An arginine on a loop near the C-terminus of TsaE, a tRNA threonylcarbamoyladenosine biosynthesis protein from candidate phyla bacteria, is the landmark of this site. Both chains of the starting antibody Fv reach it, and beside it lies a patch of nonpolar side chains. Every structure and outcome here is computed, so the effects are plausible predictions that no experiment has checked.

Target: MKILSKSSDETVRLGEKLGESLRGGEIIALYGDLGGGKTQLTKGLAKGLRIKDNIISPTFVIRRDYRGSALNLLHYDFYRFEVPDQELIESLEEGINPDNVTVIEWAERVEKYLPRDTIKITFHYVSENEREIEVKGVSF

Starting Fv: VH: EVQLVESGGGLVQPGGSLRLSCAASGFTDPIKSYHWVRQAPGKGLEWVASILPVDDDPSYADSVKGRFTISADTSKNTAYLQMNSLRAEDTAVYYCARTRAHALDYWGQGTLVTVSS VL: DIQMTQSPSSLSASVGDRVTITCRASQSVVFWVAWYQQKPGKAPKLLIYSASNLQSGVPSRFSGSRSGTDFTLTISSLQPEDFATYYCQQTLSDPWTFGQGTKVEIK

In silico complex, binder last:
């Protein structure tokens, strides 16, 4: 499905609705240019999962973990990485289980490592405050 | 309580057609994808096709491309496999399965398809 | 297509034995390998997903591991109910290919 978002608040609300629909074990791959709303969607996602922590982009540390009451959020950002190493692959393997939701910013960098049933969200630039958000692999 | 029930199997001559159904019931989570896996008598498992219903996104093994069509009706929690131009090598038990955690975590009991003159 | 070469094709073991079944992928599948158990006349049952993760309700004597493109299913202490055929499957990319199967027989 395709959704026009006219503000960061709308992108956060979309993420919240998605987060409320998740059952655990999902991988959510985020695609699109810098400043496209990926971190805003992730903030919404955490809110929908009832995670109370502030979401901070993990660009420099690669992964941040957030504990929730029912589900945890594992947040990856591959903006600065070109070739995943063995440690990163082991991190993904460990984190993918029914207790966790895994969200990956800049998933283009790891596309070949992700299975077909990954939830895929692509951000397309429309204008300064508008993005077209394409969602595949889930209905909510 | 939780069930995937295959139906529509039977005896058919080469070149014939059959339509298999996979009816899902008792699942608390929406089924994100359906898979068909077949097993010829005395042989191993062979993946046949899958569909992600939310995207209407089918995929097929090369051995069935152009002859088989997978579809789903989410309002009925049912997947289908339309099998055309059937060959003797299509003889198998056909299982329906669903995906969770990127594996086939639940399977139906199977339905037998026999393609014979 | 990614080939999954499973070995051995069959084995015999006694109750209490450690059993190891291997599966080699023809190219990288990262860690996207599942293991299934199938008893005669029954549908397969998921044991292991993502190479090493135990499915809920599966006894802890079952474990999975990987080294590169080599994947291993281990039964640490074989029980009489483990008499079955075991299959590996890659779940990275279509088609989701299976190994040929390993029949485990109890002596």
């Amino acid at each position: 499905m395709k959704i026009l978002s006219k503000s960061s608040d709308e992108t956060v609300r979309l993420g919240e609705k998605l987060g409320e629909s998740l059952r655990g074990g999902e991988i959510i791959a985020l695609y699109g240019d810098l400043g496209g709303g990926k971190t805003q969607l992730t903030k919404g996602l955490a809110k929908g999962l009832r995670i109370k922590d502030n979401i901070i982009s993990p660009t420099f540390v690669i992964r941040r973990d957030y504990r929730g009451s029912a589900l945890n959020l594992l947040h990856y950002d591959f903006y600065r990485f070109e070739v995943p190493d063995q440690e990163l692959i082991e991190s993904l393997e460990e984190g993918i289980n029914p207790d966790n939701v895994t969200v990956i910013e800049w998933a283009e960098r790891v596309e070949k490592y992700l299975p077909r049933d990954t939830i895929k969200i692509t951000f397309h630039y429309v204008s300064e405050n508008e993005r077209e958000i394409e969602v595949k692999g889930v209905s909510f | 309580e939780v069930q995937l029930v295959e139906s529509g199997g039977g005896l058919v001559q080469p070149g014939g057609s059959l339509r298999l159904s996979c009816a899902a019931s008792g699942f608390t989570d929406p089924i994100k994808s359906y898979h068909w896996v077949r097993q010829a008598p005395g042989k191993g498992l062979e993946w046949v096709a899958s569909i992600l219903p939310v995207d209407d996104d089918p995929s097929y093994a090369d051995s069935v491309k152009g002859r088989f069509t997978i579809s789903a009706d989410t309002s009925k929690n049912t997947a289908y496999l339309q099998m055309n131009s059937l060959r003797a090598e299509d003889t198998a038990v056909y299982y329906c399965a669903r995906t969770r955690a990127h594996a086939l975590d639940y399977w139906g009991q199977g339905t037998l398809v026999t393609v014979s003159s | 297509d990614i080939q999954m070469t499973q070995s051995p094709s069959s084995l015999s073991a006694s109750v209490g034995d450690r059993v190891t079944i291997t599966c080699r992928a023809s190219q990288s599948v990262v860690f996207w390998v599942a293991w299934y158990q199938q008893k005669p006349g029954k549908a397969p049952k998921l044991l292991i997903y993502s190479a090493s993760n135990l499915q809920s309700g599966v006894p802890s004597r079952f474990s999975g591991s990987r080294s590169g493109t080599d994947f291993t299913l281990t039964i640490s202490s074989l029980q009489p109910e483990d008499f079955a055929t075991y299959y590996c499957q890659q779940t990275l990319s279509d088609p989701w290919t299976f190994g040929q199967g390993t029949k485990v027989e109890i002596k």

Numbering is sequential along each chain. Antibody residues are marked heavy or light; unmarked ones, such as that arginine, R116, belong to the target. Each round modifies the best design so far, the incumbent, and is judged against it.

Round 1 tries heavy S59T in CDR-H2, where the serine only grazes R116. The replacement is predicted to preserve affinity. Threonine rests against R116, but its extra methyl apparently adds too little to matter, and serine stays.

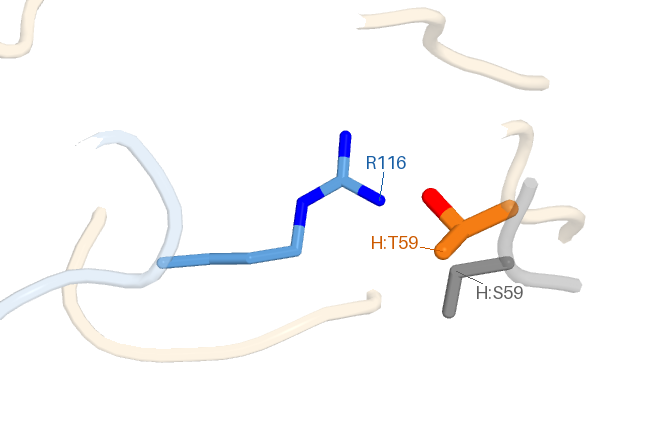
Heavy S59T beside R116, with the old side chain gray, the new one orange and target residues blue. Only one of the repeated predictions is pictured each time, with dashes for its possible hydrogen bonds; the text goes by what most predictions agree on, which may be fewer bonds.

Round 2 makes light N53K in CDR-L2, whose asparagine hydrogen-bonds to the backbone of I96. Carrying it, the Fv is modelled as a stronger binder than the incumbent. Lysine bonds to the backbone of E93 and lies against N97, although light F31 loses touch with I96. A long, positive side chain plausibly suits the exposed carbonyls at this acidic helix end. The replacement is kept.

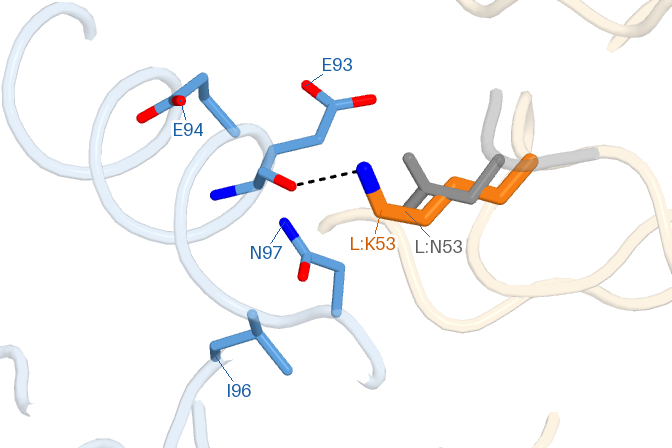
Light N53K with E93, E94, I96 and N97.

Round 3 combines heavy D29Y + light W32F + light K53N. The CDR-H1 aspartate forms a salt bridge with R23. The CDR-L1 tryptophan covers I27, I96 and P115 and bonds to the Y113 backbone, while the lysine holds the E93 backbone. Should these be adopted, the target is expected to be held more weakly. Tyrosine touches R23 without pairing charges, phenylalanine keeps only P115, and asparagine hardly reaches the target. Undoing round 2 likely contributes, but the blame cannot be divided. The set is dropped.

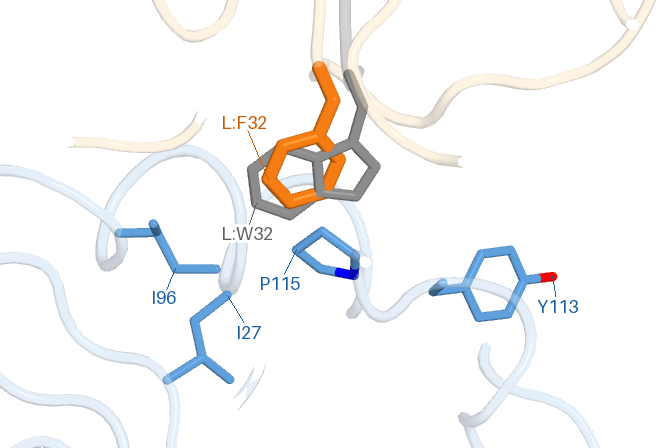
Light W32F with I27, I96, Y113 and P115.

Round 4 brings heavy P58F + heavy S59G + light L92Y. Both heavy residues skim R116, and the CDR-L3 leucine leans on Y113. The combination is predicted to reduce affinity. Tyrosine bonds to the K112 backbone, contacts L114 and pairs main chains with R116. However, neither new heavy residue engages the target, and heavy S50 and heavy D57 lose hydrogen bonds to R116. Removing a proline and adding a glycine may loosen CDR-H2. The incumbent stands.

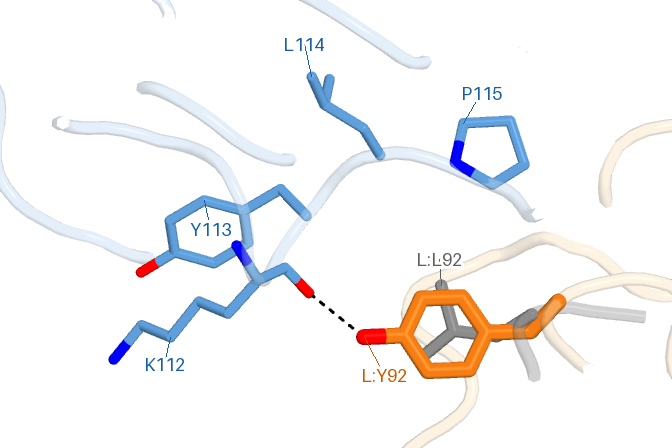
Light L92Y with K112, Y113, L114 and P115.

Round 5 tests heavy S59N, again replacing the serine at the fringe of R116. With it, the Fv is expected to bind no differently. Asparagine settles against R116 much as threonine does, suggesting that this position tolerates small polar residues without rewarding extra contact. Serine remains.

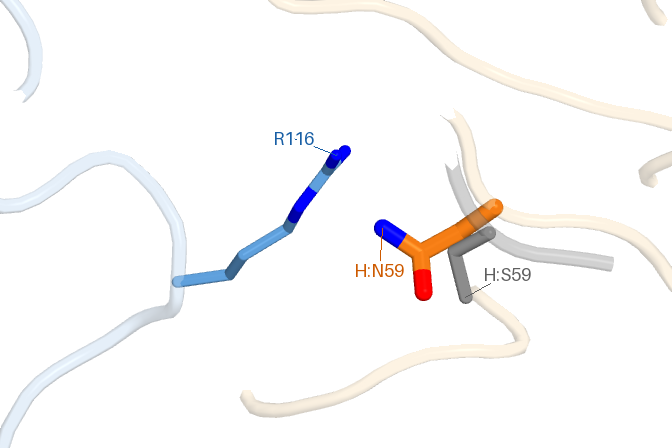
Heavy S59N next to R116.

Round 6 introduces heavy D57T in CDR-H2. The aspartate holds R116 through a salt bridge and a main-chain hydrogen bond. With this replacement, a weaker hold on the target is expected. Threonine retains the main-chain bond, and heavy L52 now touches R116, but the salt bridge is gone. Losing it may be costly in this design, as may placing a branched side chain here. Aspartate stays.

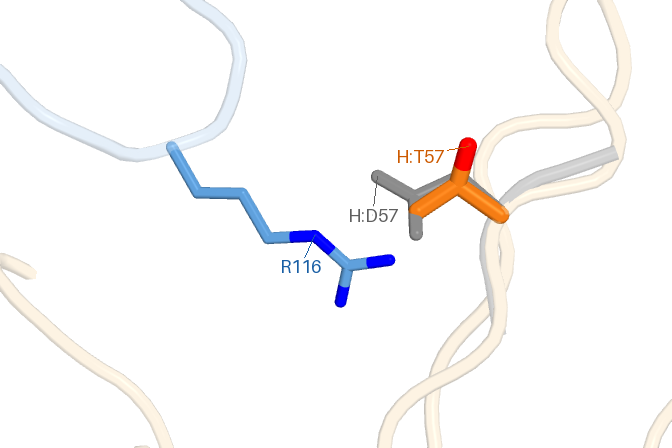
Heavy D57T next to R116.

Round 7 joins heavy D55T + heavy H102F + light V30N. The aspartate contacts K136 and bonds to the G137 backbone. The CDR-H3 histidine sits on I27 and P115 and bonds to D117, and the valine touches I89 and Y113. Together they are predicted to reduce affinity sharply. The model finds no reliable placement for the Fv, so no new contacts can explain the result. Disturbing three loops at once may simply be too much, and all are discarded.

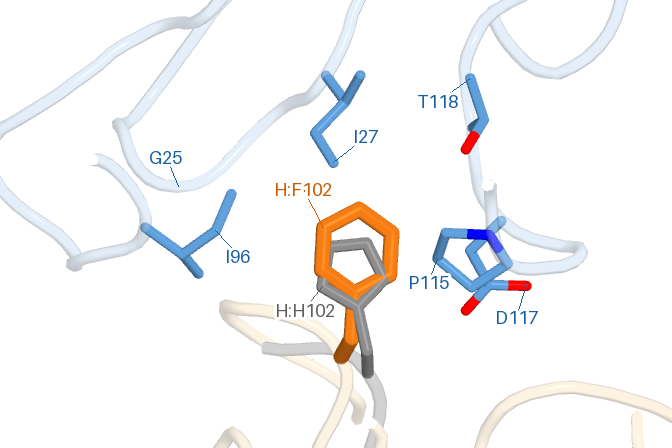
Heavy H102F with G25, I27, I96, P115, D117 and T118.

Round 8 makes heavy A101L in CDR-H3, where alanine has no lasting contact with the target. The resulting Fv is computed to be a stronger binder. Leucine reaches N97 and P98, while light F31 regains I96 and light K53 adds a bond to the E94 backbone. The larger nonpolar side chain seems to fill space that alanine leaves empty. This design becomes the incumbent.

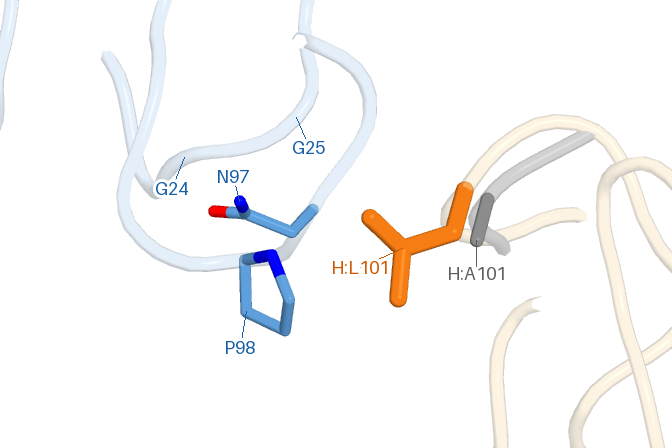
Heavy A101L with G24, G25, N97 and P98.

Round 9 tries heavy T99G + light F31D + light S52Q. The threonine brushes D117 and the serine brushes E93, whereas the CDR-L1 phenylalanine spreads over I89, L92, E93 and I96. Should these be adopted, the predicted hold becomes far weaker. Glycine and glutamine find no steady partner, and the aspartate puts its negative charge close to E93. Heavy H102 and light W32 also shed contacts. Trading nonpolar cover for repulsion is the likeliest cause, though it is not tested alone. None is kept.

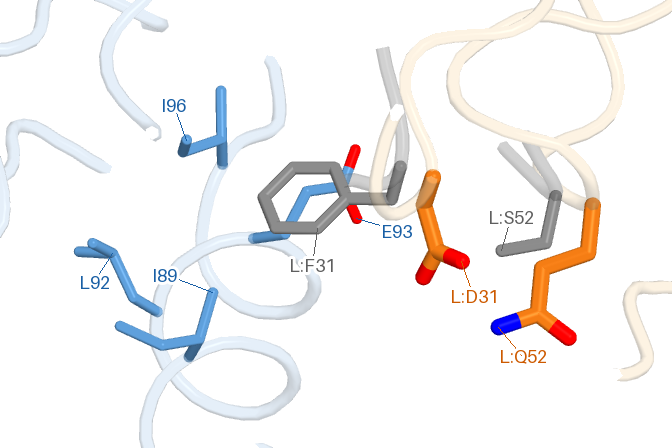
Light F31D and light S52Q with I89, L92, E93 and I96.

Round 10 examines heavy P58D, replacing a proline at the edge of R116. It is predicted to leave affinity about the same. Aspartate stays just as peripheral and forms no salt bridge, a reminder that an opposite charge needs the right geometry to help. Proline remains.

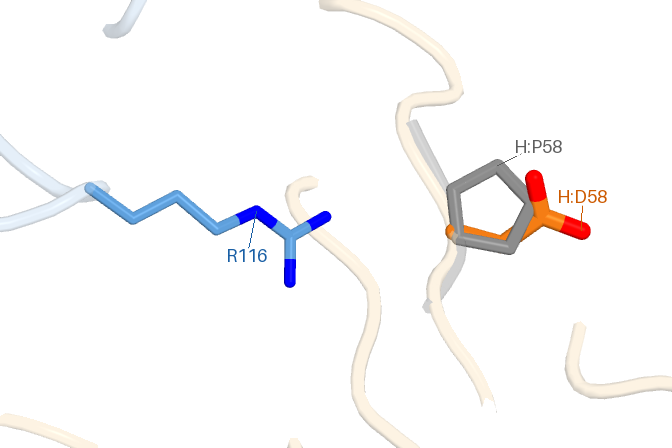
Heavy P58D near R116.

Round 11 combines heavy K32V + heavy H102Y + light D94T. The CDR-H1 lysine now bonds to the D117 backbone. The histidine lies over I27, P115 and D117, bonding to D117 and the G25 backbone, and the CDR-L3 aspartate forms a salt bridge with R116. Carrying all three replacements, the Fv is predicted to bind more strongly. Tyrosine covers the same surface and bonds to the I27 backbone, threonine rests on R116, and valine just grazes G137. Elsewhere, heavy S59 gains a hydrogen bond to R116, heavy T28 gains one to R23, and heavy L52 meets D117. A better-seated ring may help, but the credit belongs to the group, which is carried forward.

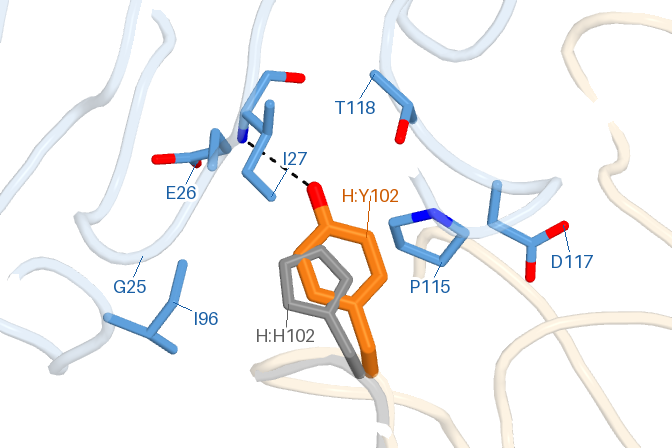
Heavy H102Y with G25, E26, I27, I96, P115, D117 and T118.

Round 12 tests heavy D29E, lengthening the acid that pairs with R23. Should it be adopted, the target is expected to be held about equally tightly. Glutamate touches R23 without a salt bridge, heavy T28 loses its bond, and heavy R98 and heavy R100 come near R23's like charge. These contacts look poorer and do not explain the even result. Aspartate stays.

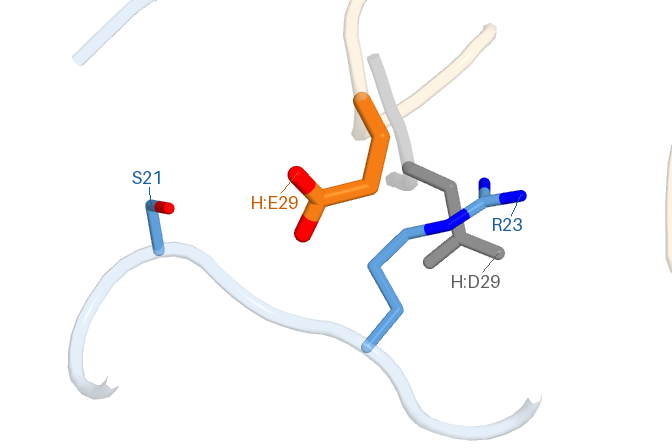
Heavy D29E with S21 and R23.

Round 13 makes heavy D57N, replacing the aspartate that still forms a salt bridge with R116. This is predicted to preserve affinity. Asparagine scarcely touches the arginine, so the charge appears dispensable here. The contrast with round 6 could reflect asparagine's aspartate-like shape, or the support that heavy S59 now gives R116. The incumbent is unchanged.

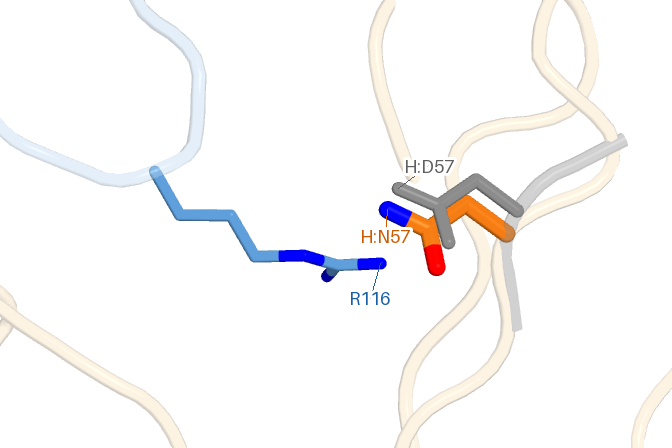
Heavy D57N next to R116.

Round 14 tries heavy L101F, where leucine contacts G25, N97 and P98. Carrying it, the Fv is modelled as about as good a binder as the incumbent. Phenylalanine keeps G25 and P98 but gives up N97, suggesting that leucine already supplies the useful bulk. Leucine stays.

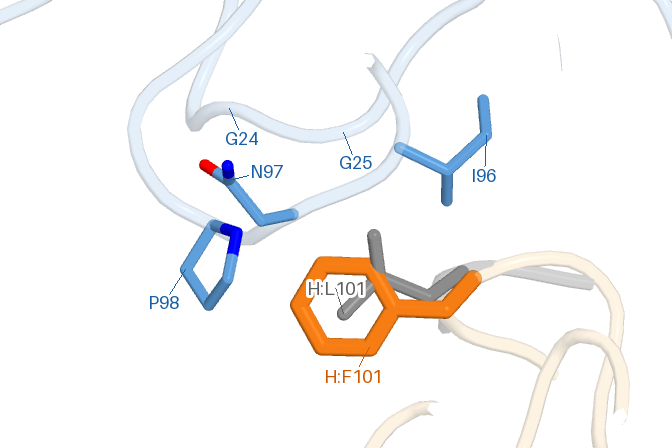
Heavy L101F with G24, G25, I96, N97 and P98.

Round 15 brings heavy L52R + light F31N + light S50M. The leucine rests on D117, the phenylalanine covers I89, L92, E93 and I96, and the CDR-L2 serine skims E93 and I96. With these replacements, a far weaker hold is predicted. Arginine bonds to the R116 and T118 backbones and methionine meets I96, but asparagine retains only E93. Heavy S59 also releases R116, and light V30 leaves I89. As in round 9, uncovering the nonpolar patch is a likely but unisolated cause. The set is dropped.

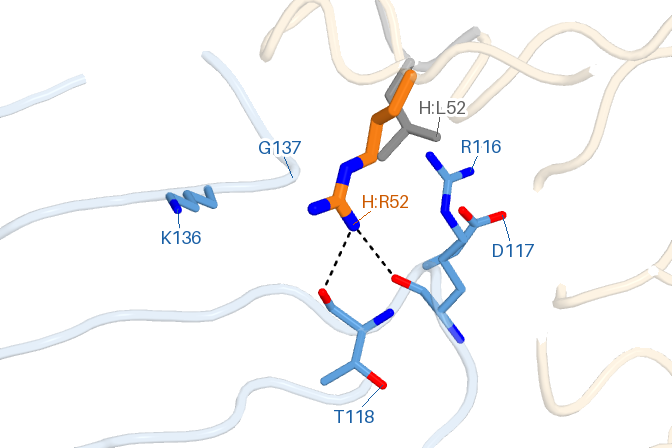
Heavy L52R with R116, D117, T118, K136 and G137.

The best design is the one from round 11, predicted to bind far more strongly than the start. It carries light N53K + heavy A101L + heavy K32V + heavy H102Y + light D94T, and its interface is modelled with confidence.

Final Fv: VH: EVQLVESGGGLVQPGGSLRLSCAASGFTDPIVSYHWVRQAPGKGLEWVASILPVDDDPSYADSVKGRFTISADTSKNTAYLQMNSLRAEDTAVYYCARTRLYALDYWGQGTLVTVSS VL: DIQMTQSPSSLSASVGDRVTITCRASQSVVFWVAWYQQKPGKAPKLLIYSASKLQSGVPSRFSGSRSGTDFTLTISSLQPEDFATYYCQQTLSTPWTFGQGTKVEIK

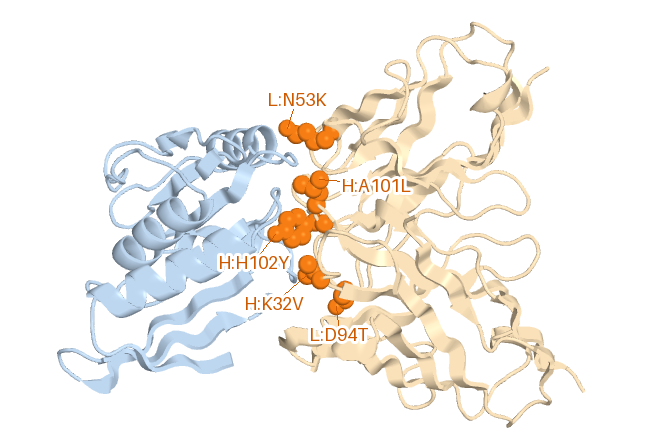
The final complex, with the target pale blue, the Fv pale orange and side chains that differ from the start as orange spheres.

For this target, the predictions favor aromatic cover of the nonpolar surface: light F31 over I89, L92 and I96, with light W32 and heavy Y102 over I27 and P115. The evidence for these comes from grouped replacements. The clearest individual gains are a bulky nonpolar residue at heavy 101, against P98, and a lysine at light 53, reaching the backbone around E93.

Around R116, the predictions favor small polar partners, with aspartate or asparagine at heavy 57, and varying heavy 58 or 59 alone offers little. Heavy D29 at R23, and heavy V54 and heavy D55 along K136 to S139, complete the rim. The predictions argue against threonine at heavy 57 and, less directly, against shrinking light W32, loosening CDR-H2, or making light 31 polar, especially with an acid facing E93.